Engineer: A tryptophan stands out on the strands that form this site on CyaY, an iron-sulfur cluster assembly protein from Gammaproteobacteria. The binder is a 117-residue nanobody, and numbering runs sequentially along each chain, without an antibody scheme.

Target: MLTVKFDNGSQVIFSRQEPLRQLWLAARSGGFHFDYDEESERWMCDKSEEQLGEMLERIVLEQADIKLEFEGL

Starting binder: EVQLVESGGGLVQTGGSLRLSCTASGSISIFTYMGWYRQVPGTQYELVAGIFNDGDTNYEDSVKGRFTISRDNAKNTLYLQMNSLKPEDTGMYYCAGMSEDYPPPSWGQGTQVTVSS

Folding the sequences together gives this model.
Amino acid sequence: MLTVKFDNGSQVIFSRQEPLRQLWLAARSGGFHFDYDEESERWMCDKSEEQLGEMLERIVLEQADIKLEFEGL
Amino acid sequence: EVQLVESGGGLVQTGGSLRLSCTASGSISIFTYMGWYRQVPGTQYELVAGIFNDGDTNYEDSVKGRFTISRDNAKNTLYLQMNSLKPEDTGMYYCAGMSEDYPPPSWGQGTQVTVSS
Repeated sequence: MLTVKFDNGSQVIFSRQEPLRQLWLAARSGGFHFDYDEESERWMCDKSEEQLGEMLERIVLEQADIKLEFEGL
Repeated sequence: EVQLVESGGGLVQTGGSLRLSCTASGSISIFTYMGWYRQVPGTQYELVAGIFNDGDTNYEDSVKGRFTISRDNAKNTLYLQMNSLKPEDTGMYYCAGMSEDYPPPSWGQGTQVTVSS
């Protein structure tokens, strides 16, 4: 499990759910679940099919007002 | 390690209320994040509500304003107050806790919620 805490006190939490083969993300805006797509080599949200890197960029901007790019995610 | 047991599910009419409890065998202060998840068999798990160790919360959009998550560290219990229930809230509800000290995450066995029209 990985916890990221921003200067404003808000958090983002990552957890591997090995029995489901998923990565789970908890953020202020909600909880998101990612399946690893071997063809694209990316984690894809199981509801929206958004890539993890795209979602993290959005979440970090919303929660911390920081624009970051997450290469390879 | 900590075991989680859900309770409080049942059959309720549309517009009714239920309060789910998740009782831990040990201190829940070890969890950085706890959450309530739900599943209709054959579908994906859906986060319903979660609470961070600093008290910050998040909710699935369809339950905002109707459900309230809370935790009582002294009783080692996580709660989900569910108001204005709808048939689409029907499912098996699970409690889960996430801790840096005890991978993998702890899960309960689930409690069934059925909302009739």

How do they meet?

Analyst: Structures and outcomes here are computed rather than measured, with each substitution's effect inferred from the predicted interface. The binder's F52, in CDR2, lies against target Q11, I13, A26 and A27, and its Y33, in CDR1, shares I13 and A26. Framework residues Y37 and W107 cover the target's tryptophan, W24. Each candidate is compared with the parent, the best design so far.

Engineer: Is Y to F at position 59 expected to increase affinity?

Analyst: No real change is expected. This CDR2 tyrosine only grazes target S29, and phenylalanine makes no lasting contact, so the hydroxyl seems to matter little. The parent keeps Y59.

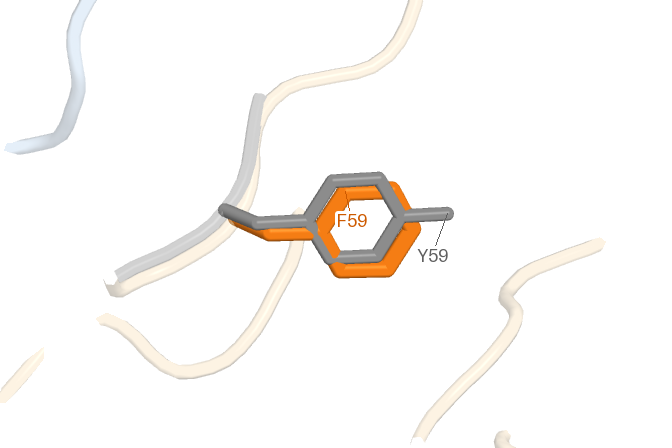
Y to F at position 59, old side chain gray and new orange, with no target residue (blue in other close-ups) near enough to draw. The close-ups each come from a single predicted structure, whose polar contacts are dashed; a bond that most other predictions lack is treated as absent in the text.

Engineer: Does combining T to R at position 32, N to Y at 53 and E to W at 100 help or hurt?

Analyst: It is predicted to hurt. In the parent, T32 and E100 rest against target M1, while N53 hydrogen-bonds to target Q11. The bulkier replacements may crowd that edge, but the candidate cannot be placed reliably, so its contacts are unknown.

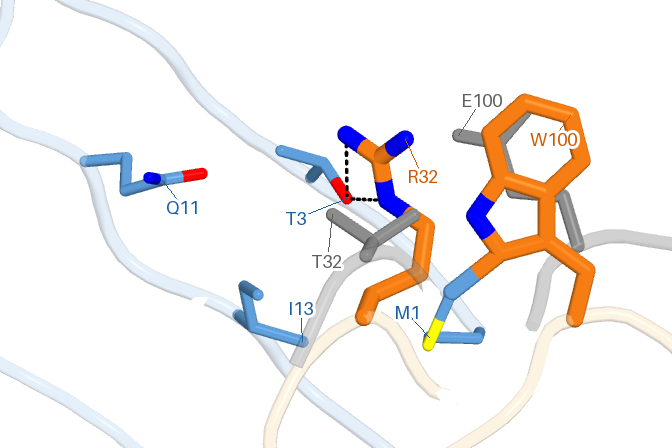
E to W at position 100 and T to R at 32, with target M1, T3, Q11 and I13.

Engineer: How is binding affected by D to S at position 54, D to E at 56 and P to N at 105?

Analyst: Positively, in the prediction, and this becomes the parent. In CDR2, S54 trades a hydrogen bond to target Q11 for a light touch, and E56 keeps the salt bridge to target R28. In CDR3, N105 brushes target Q17 and P19, where proline had no stable contact. No single substitution can take the credit.

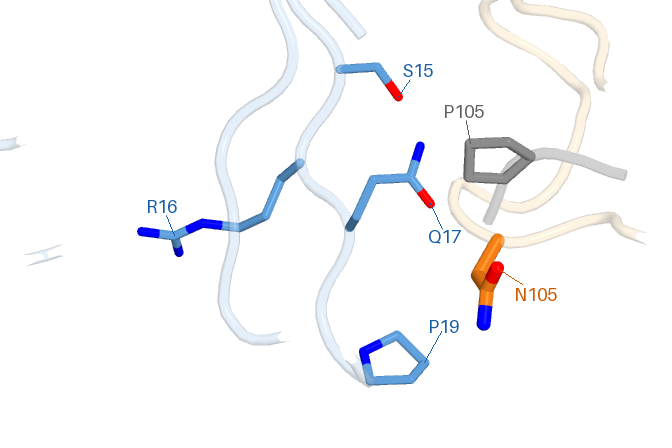
P to N at position 105, with target S15, R16, Q17 and P19.

Engineer: With F to L at position 52, E to Y at 56 and E to I at 100, does binding go down?

Analyst: Yes, predicted binding drops sharply, and no dependable arrangement emerges. The binder gives up its ring against target I13 and A26, its charge opposite target R28 and the glutamate beside target M1. Any of these losses could contribute.

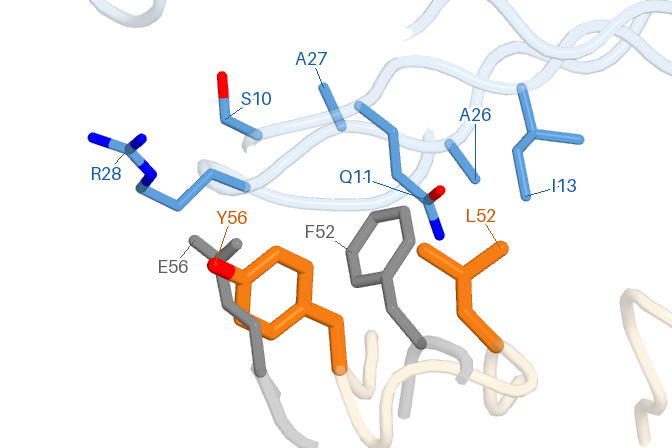
F to L at position 52 and E to Y at 56, with target S10, Q11, I13, A26, A27 and R28.

Engineer: After E to Y at position 56, S to L at 99 and N to D at 105, how well does it bind?

Analyst: Much less well, by prediction, and its placement is uncertain. Tyrosine cannot form the salt bridge to target R28, which is one plausible cause. The light contacts of S99 with target M1 and N105 with target Q17 and P19 may also be disturbed.

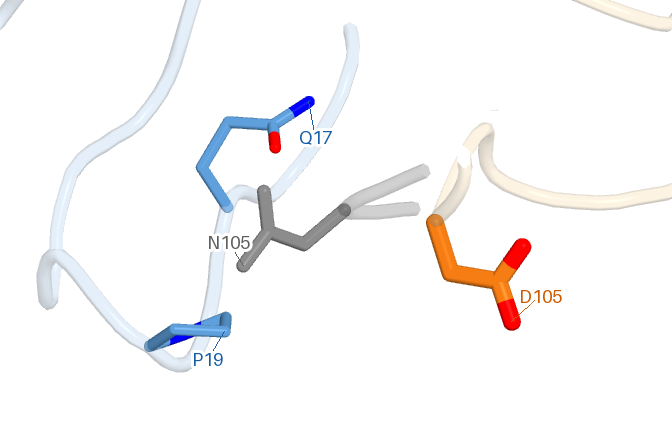
N to D at position 105, with target Q17 and P19.

Engineer: Is E to D at position 56, alone, expected to increase affinity?

Analyst: No, a decrease is expected. The salt bridge to target R28 fades to a marginal contact, and binder Y45 loses its backbone hydrogen bond to target H33. Glutamate's extra methylene may supply useful reach in this parent, although aspartate makes the bridge in the starting design.

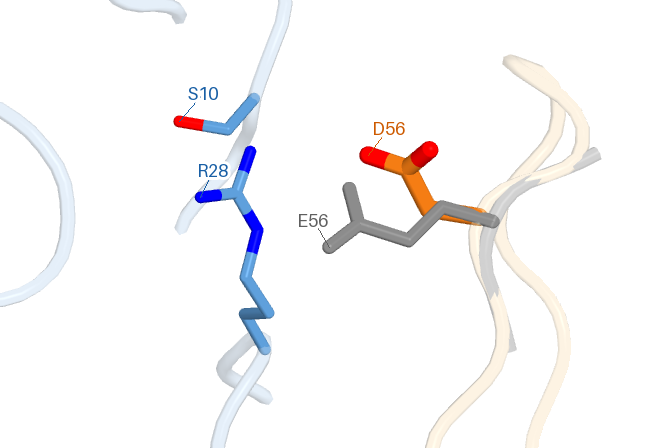
E to D at position 56, with target S10 and R28.

Engineer: Does S to G at position 54 help or hurt?

Analyst: It hurts predicted binding and leaves the complex unresolved. S54 only skims target Q11, so its contacts hardly explain this. Glycine may make CDR2 too flexible.

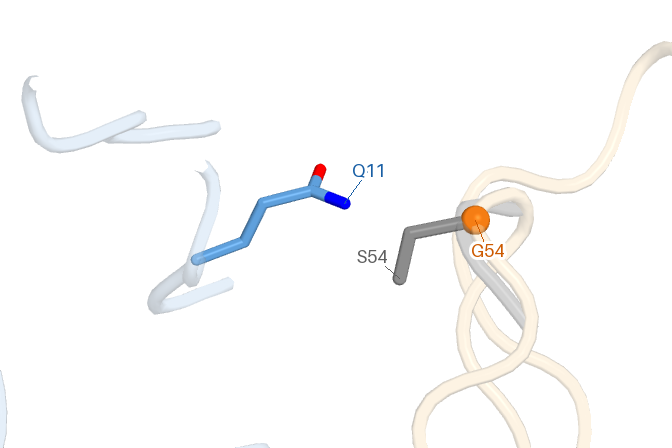
S to G at position 54, with target Q11.

Engineer: How is binding affected by Y to V at position 33, F to I at 52 and M to L at 98?

Analyst: Very negatively, as modelled, with no trustworthy placement. The parent's two rings cover target I13 and A26, and its M98 lies against target S15. The replacements are all hydrophobic, which suggests that this surface also requires the appropriate size and shape.

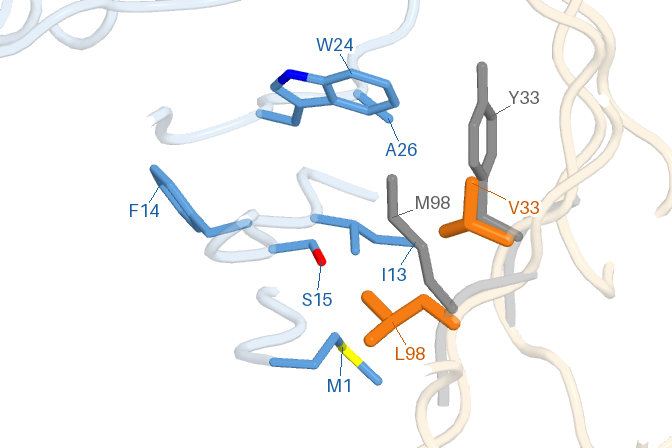
M to L at position 98 and Y to V at 33, overlaid on the parent's pose, with target M1, I13, F14, S15, W24 and A26.

Engineer: With S to R at position 54, S to I at 99 and N to S at 105, does binding fall?

Analyst: Yes, a large fall is predicted. The parent's residues make only glancing contacts: S54 with target Q11, S99 with M1, and N105 with Q17 and P19. Replacing small serines might cause crowding, but without a reliable structure the cause stays open.

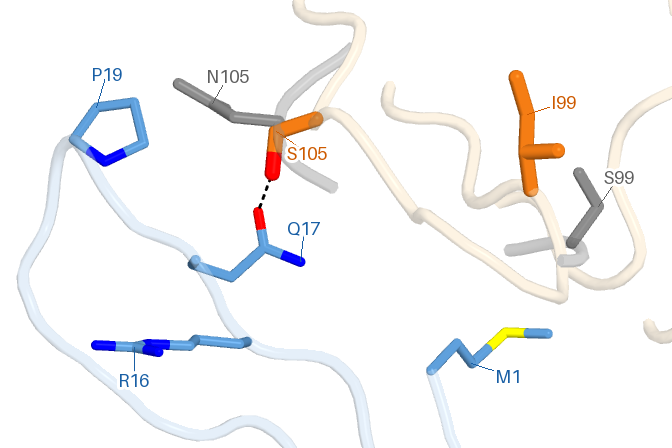
N to S at position 105 and S to I at 99, with target M1, R16, Q17 and P19.

Engineer: After T to P at position 32, F to M at 52 and S to R at 54, how well does it bind?

Analyst: It is expected to bind far less well, and its position is unclear. Flexible methionine may not reproduce F52's flat fit across the target strands. Proline also constrains CDR1, and arginine adds bulk where serine just reached target Q11.

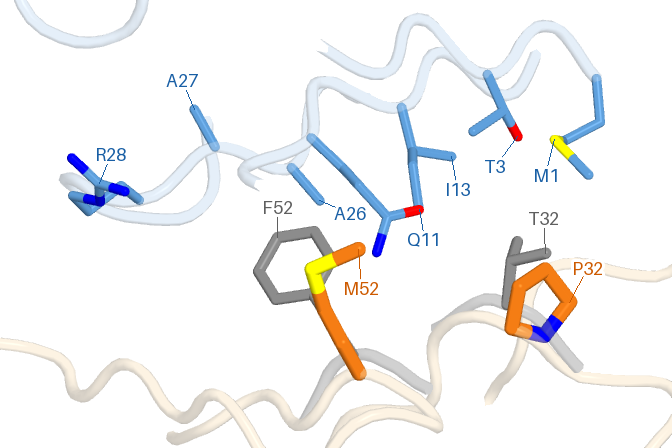
F to M at position 52 and T to P at 32, overlaid on the parent's pose, with target M1, T3, Q11, I13, A26, A27 and R28.

Engineer: Is F to V at position 52, by itself, expected to increase affinity?

Analyst: No, a large decrease is expected, and this substitution is enough to lose a well-defined complex. Valine is probably too small to span target Q11, I13, A26 and A27 as the phenyl ring does.

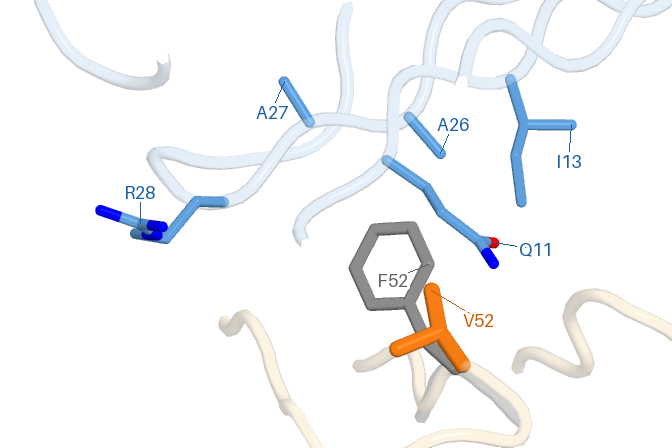
F to V at position 52, with target Q11, I13, A26, A27 and R28.

Engineer: Do F to L at position 52, S to N at 99 and P to A at 104 help or hurt?

Analyst: They hurt badly in the prediction, leaving no credible pose. The parent's S99 hardly reaches target M1 and its P104 has no persistent contact. Losing the F52 ring is thus the likeliest cause, though it is not isolated here.

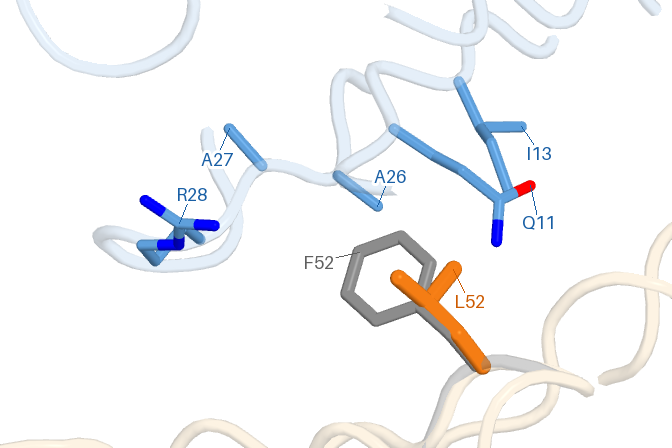
F to L at position 52, overlaid on the parent's pose, with target Q11, I13, A26, A27 and R28.

Engineer: How is binding affected by T to S at position 32, F to N at 52 and P to E at 104?

Analyst: The computed effect is strongly negative, and the new contacts cannot be read. T32 and P104 touch little in the parent. A small polar asparagine at 52 would probably be a poor cover for the target's nonpolar I13 and A26.

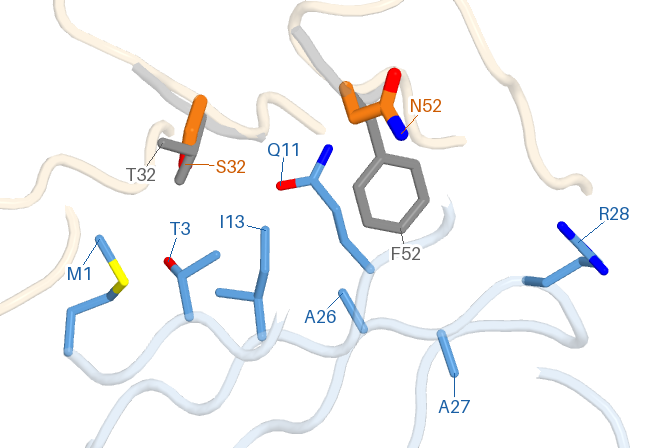
F to N at position 52 and T to S at 32, overlaid on the parent's pose, with target M1, T3, Q11, I13, A26, A27 and R28.

Engineer: With N to Y at position 53, P to R at 104 and N to Y at 105, does binding go down?

Analyst: Yes, steeply, according to the prediction, and the binder has no settled placement. It loses the amide that hydrogen-bonds to target Q11, while CDR3 gains bulk near target Q17 and P19. These effects cannot be separated.

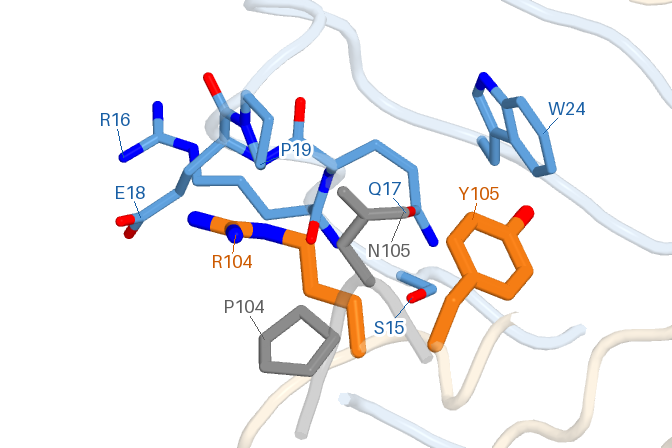
N to Y at position 105 and P to R at 104, overlaid on the parent's pose, with target S15, R16, Q17, E18, P19 and W24.

Engineer: After Y to K at position 33, E to Q at 100 and P to D at 104, how well does it bind?

Analyst: Far less well, as modelled, with an uncertain pose. Lysine would bring a charge where Y33 covers target I13 and A26, which is plausibly costly. Altering E100, which leans on target M1, or the rigid P104 could also matter.

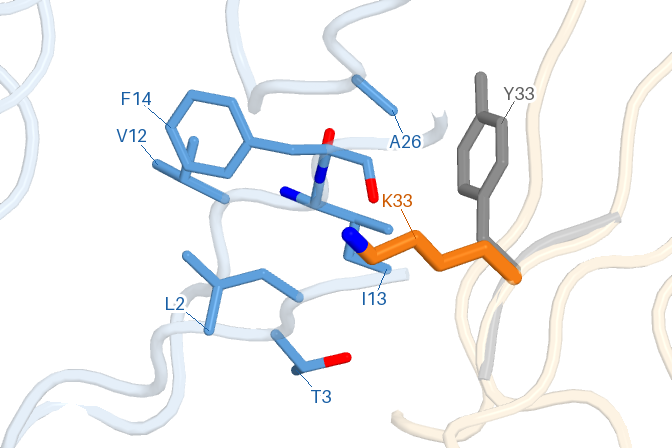
Y to K at position 33, overlaid on the parent's pose, with target L2, T3, V12, I13, F14 and A26.

Engineer: Is T to Q at position 32 expected to increase affinity?

Analyst: Yes, an increase is expected, and Q32 is carried forward. The parent's threonine only brushes target M1, T3, Q11 and I13, whereas glutamine settles against M1. Its longer, neutral side chain seems to turn loose CDR1 contacts into a firmer one.

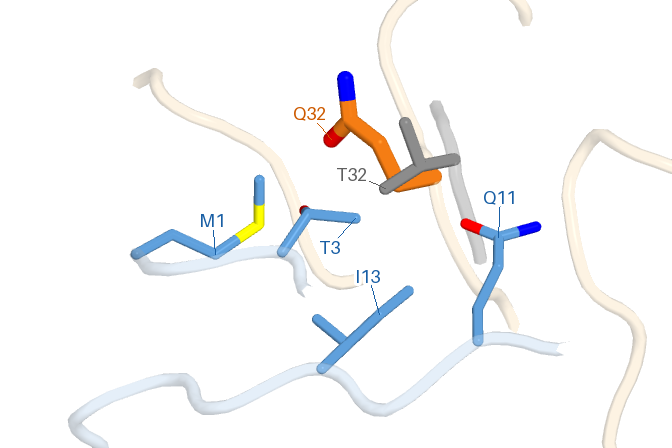
T to Q at position 32, with target M1, T3, Q11 and I13.

Engineer: Do Y to G at position 33, N to R at 58 and Y to F at 102 help or hurt?

Analyst: They are predicted to hurt greatly, and no clear complex results. Glycine removes the ring on target A26, and arginine replaces a CDR2 residue that hydrogen-bonds to target A27's backbone and sits against G30. Both seem likelier causes than changing Y102, which just grazes target E18.

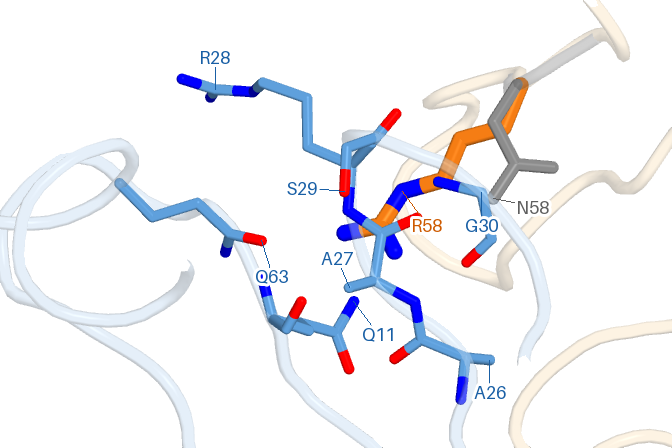
N to R at position 58, overlaid on the parent's pose, with target Q11, A26, A27, R28, S29, G30 and Q63.

Engineer: How is binding affected by I to L at position 30, E to D at 56 and N to R at 105?

Analyst: Positively, by prediction, and all three are kept. Position 30 makes no lasting contact either way. D56 gives up the bridge to target R28 and only skims G9, while R105 lightly touches target Q17 and L20 as well as P19, which N105 already grazed. Elsewhere, binder A96, M98 and P104 gain packing against target W24, L25 and Q17 respectively. A closer CDR3 fit may outweigh the lost bridge, but which substitution causes it is unknown.

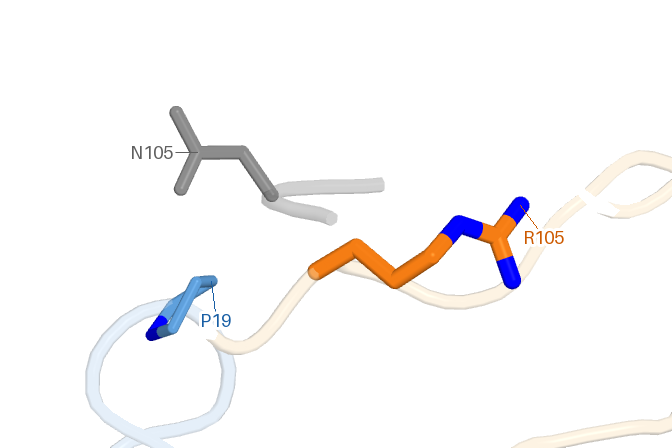
N to R at position 105, with target P19.

Engineer: Which design is best overall?

Analyst: That last candidate, which is predicted to bind far better than the start. It carries L30, Q32, S54 and R105, with position 56 back at aspartate.

Final binder: EVQLVESGGGLVQTGGSLRLSCTASGSISLFQYMGWYRQVPGTQYELVAGIFNSGDTNYEDSVKGRFTISRDNAKNTLYLQMNSLKPEDTGMYYCAGMSEDYPPRSWGQGTQVTVSS

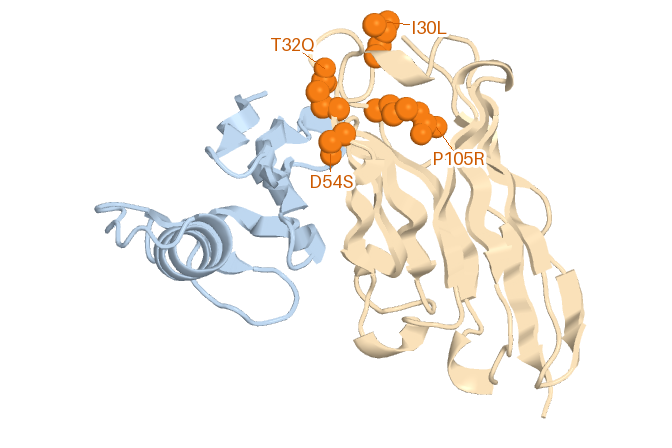
The whole final complex, target pale blue and binder pale orange, with side chains that differ from the start as orange spheres.

Engineer: What does this target want from a binder?

Analyst: The predictions favor phenylalanine at binder position 52, spread over target Q11, I13, A26 and A27, with glutamine at 32 against target M1 and serine over glycine at 54. They also favor keeping aromatic Y33, the hydrogen-bonding amides N53 and N58, and M98 and E100 for packing, though that evidence comes from combined substitutions.

Target W24 is covered by binder Y37, A96, M98 and W107, and binder E46 pairs with target K47, but the framework contacts are untested. The salt bridge from position 56 appears useful in one setting and dispensable in another, and L30 and R105 are supported only as part of a combination. Above all, the predictions argue against exchanging the rings at 52 and 33 for smaller, aliphatic or polar side chains.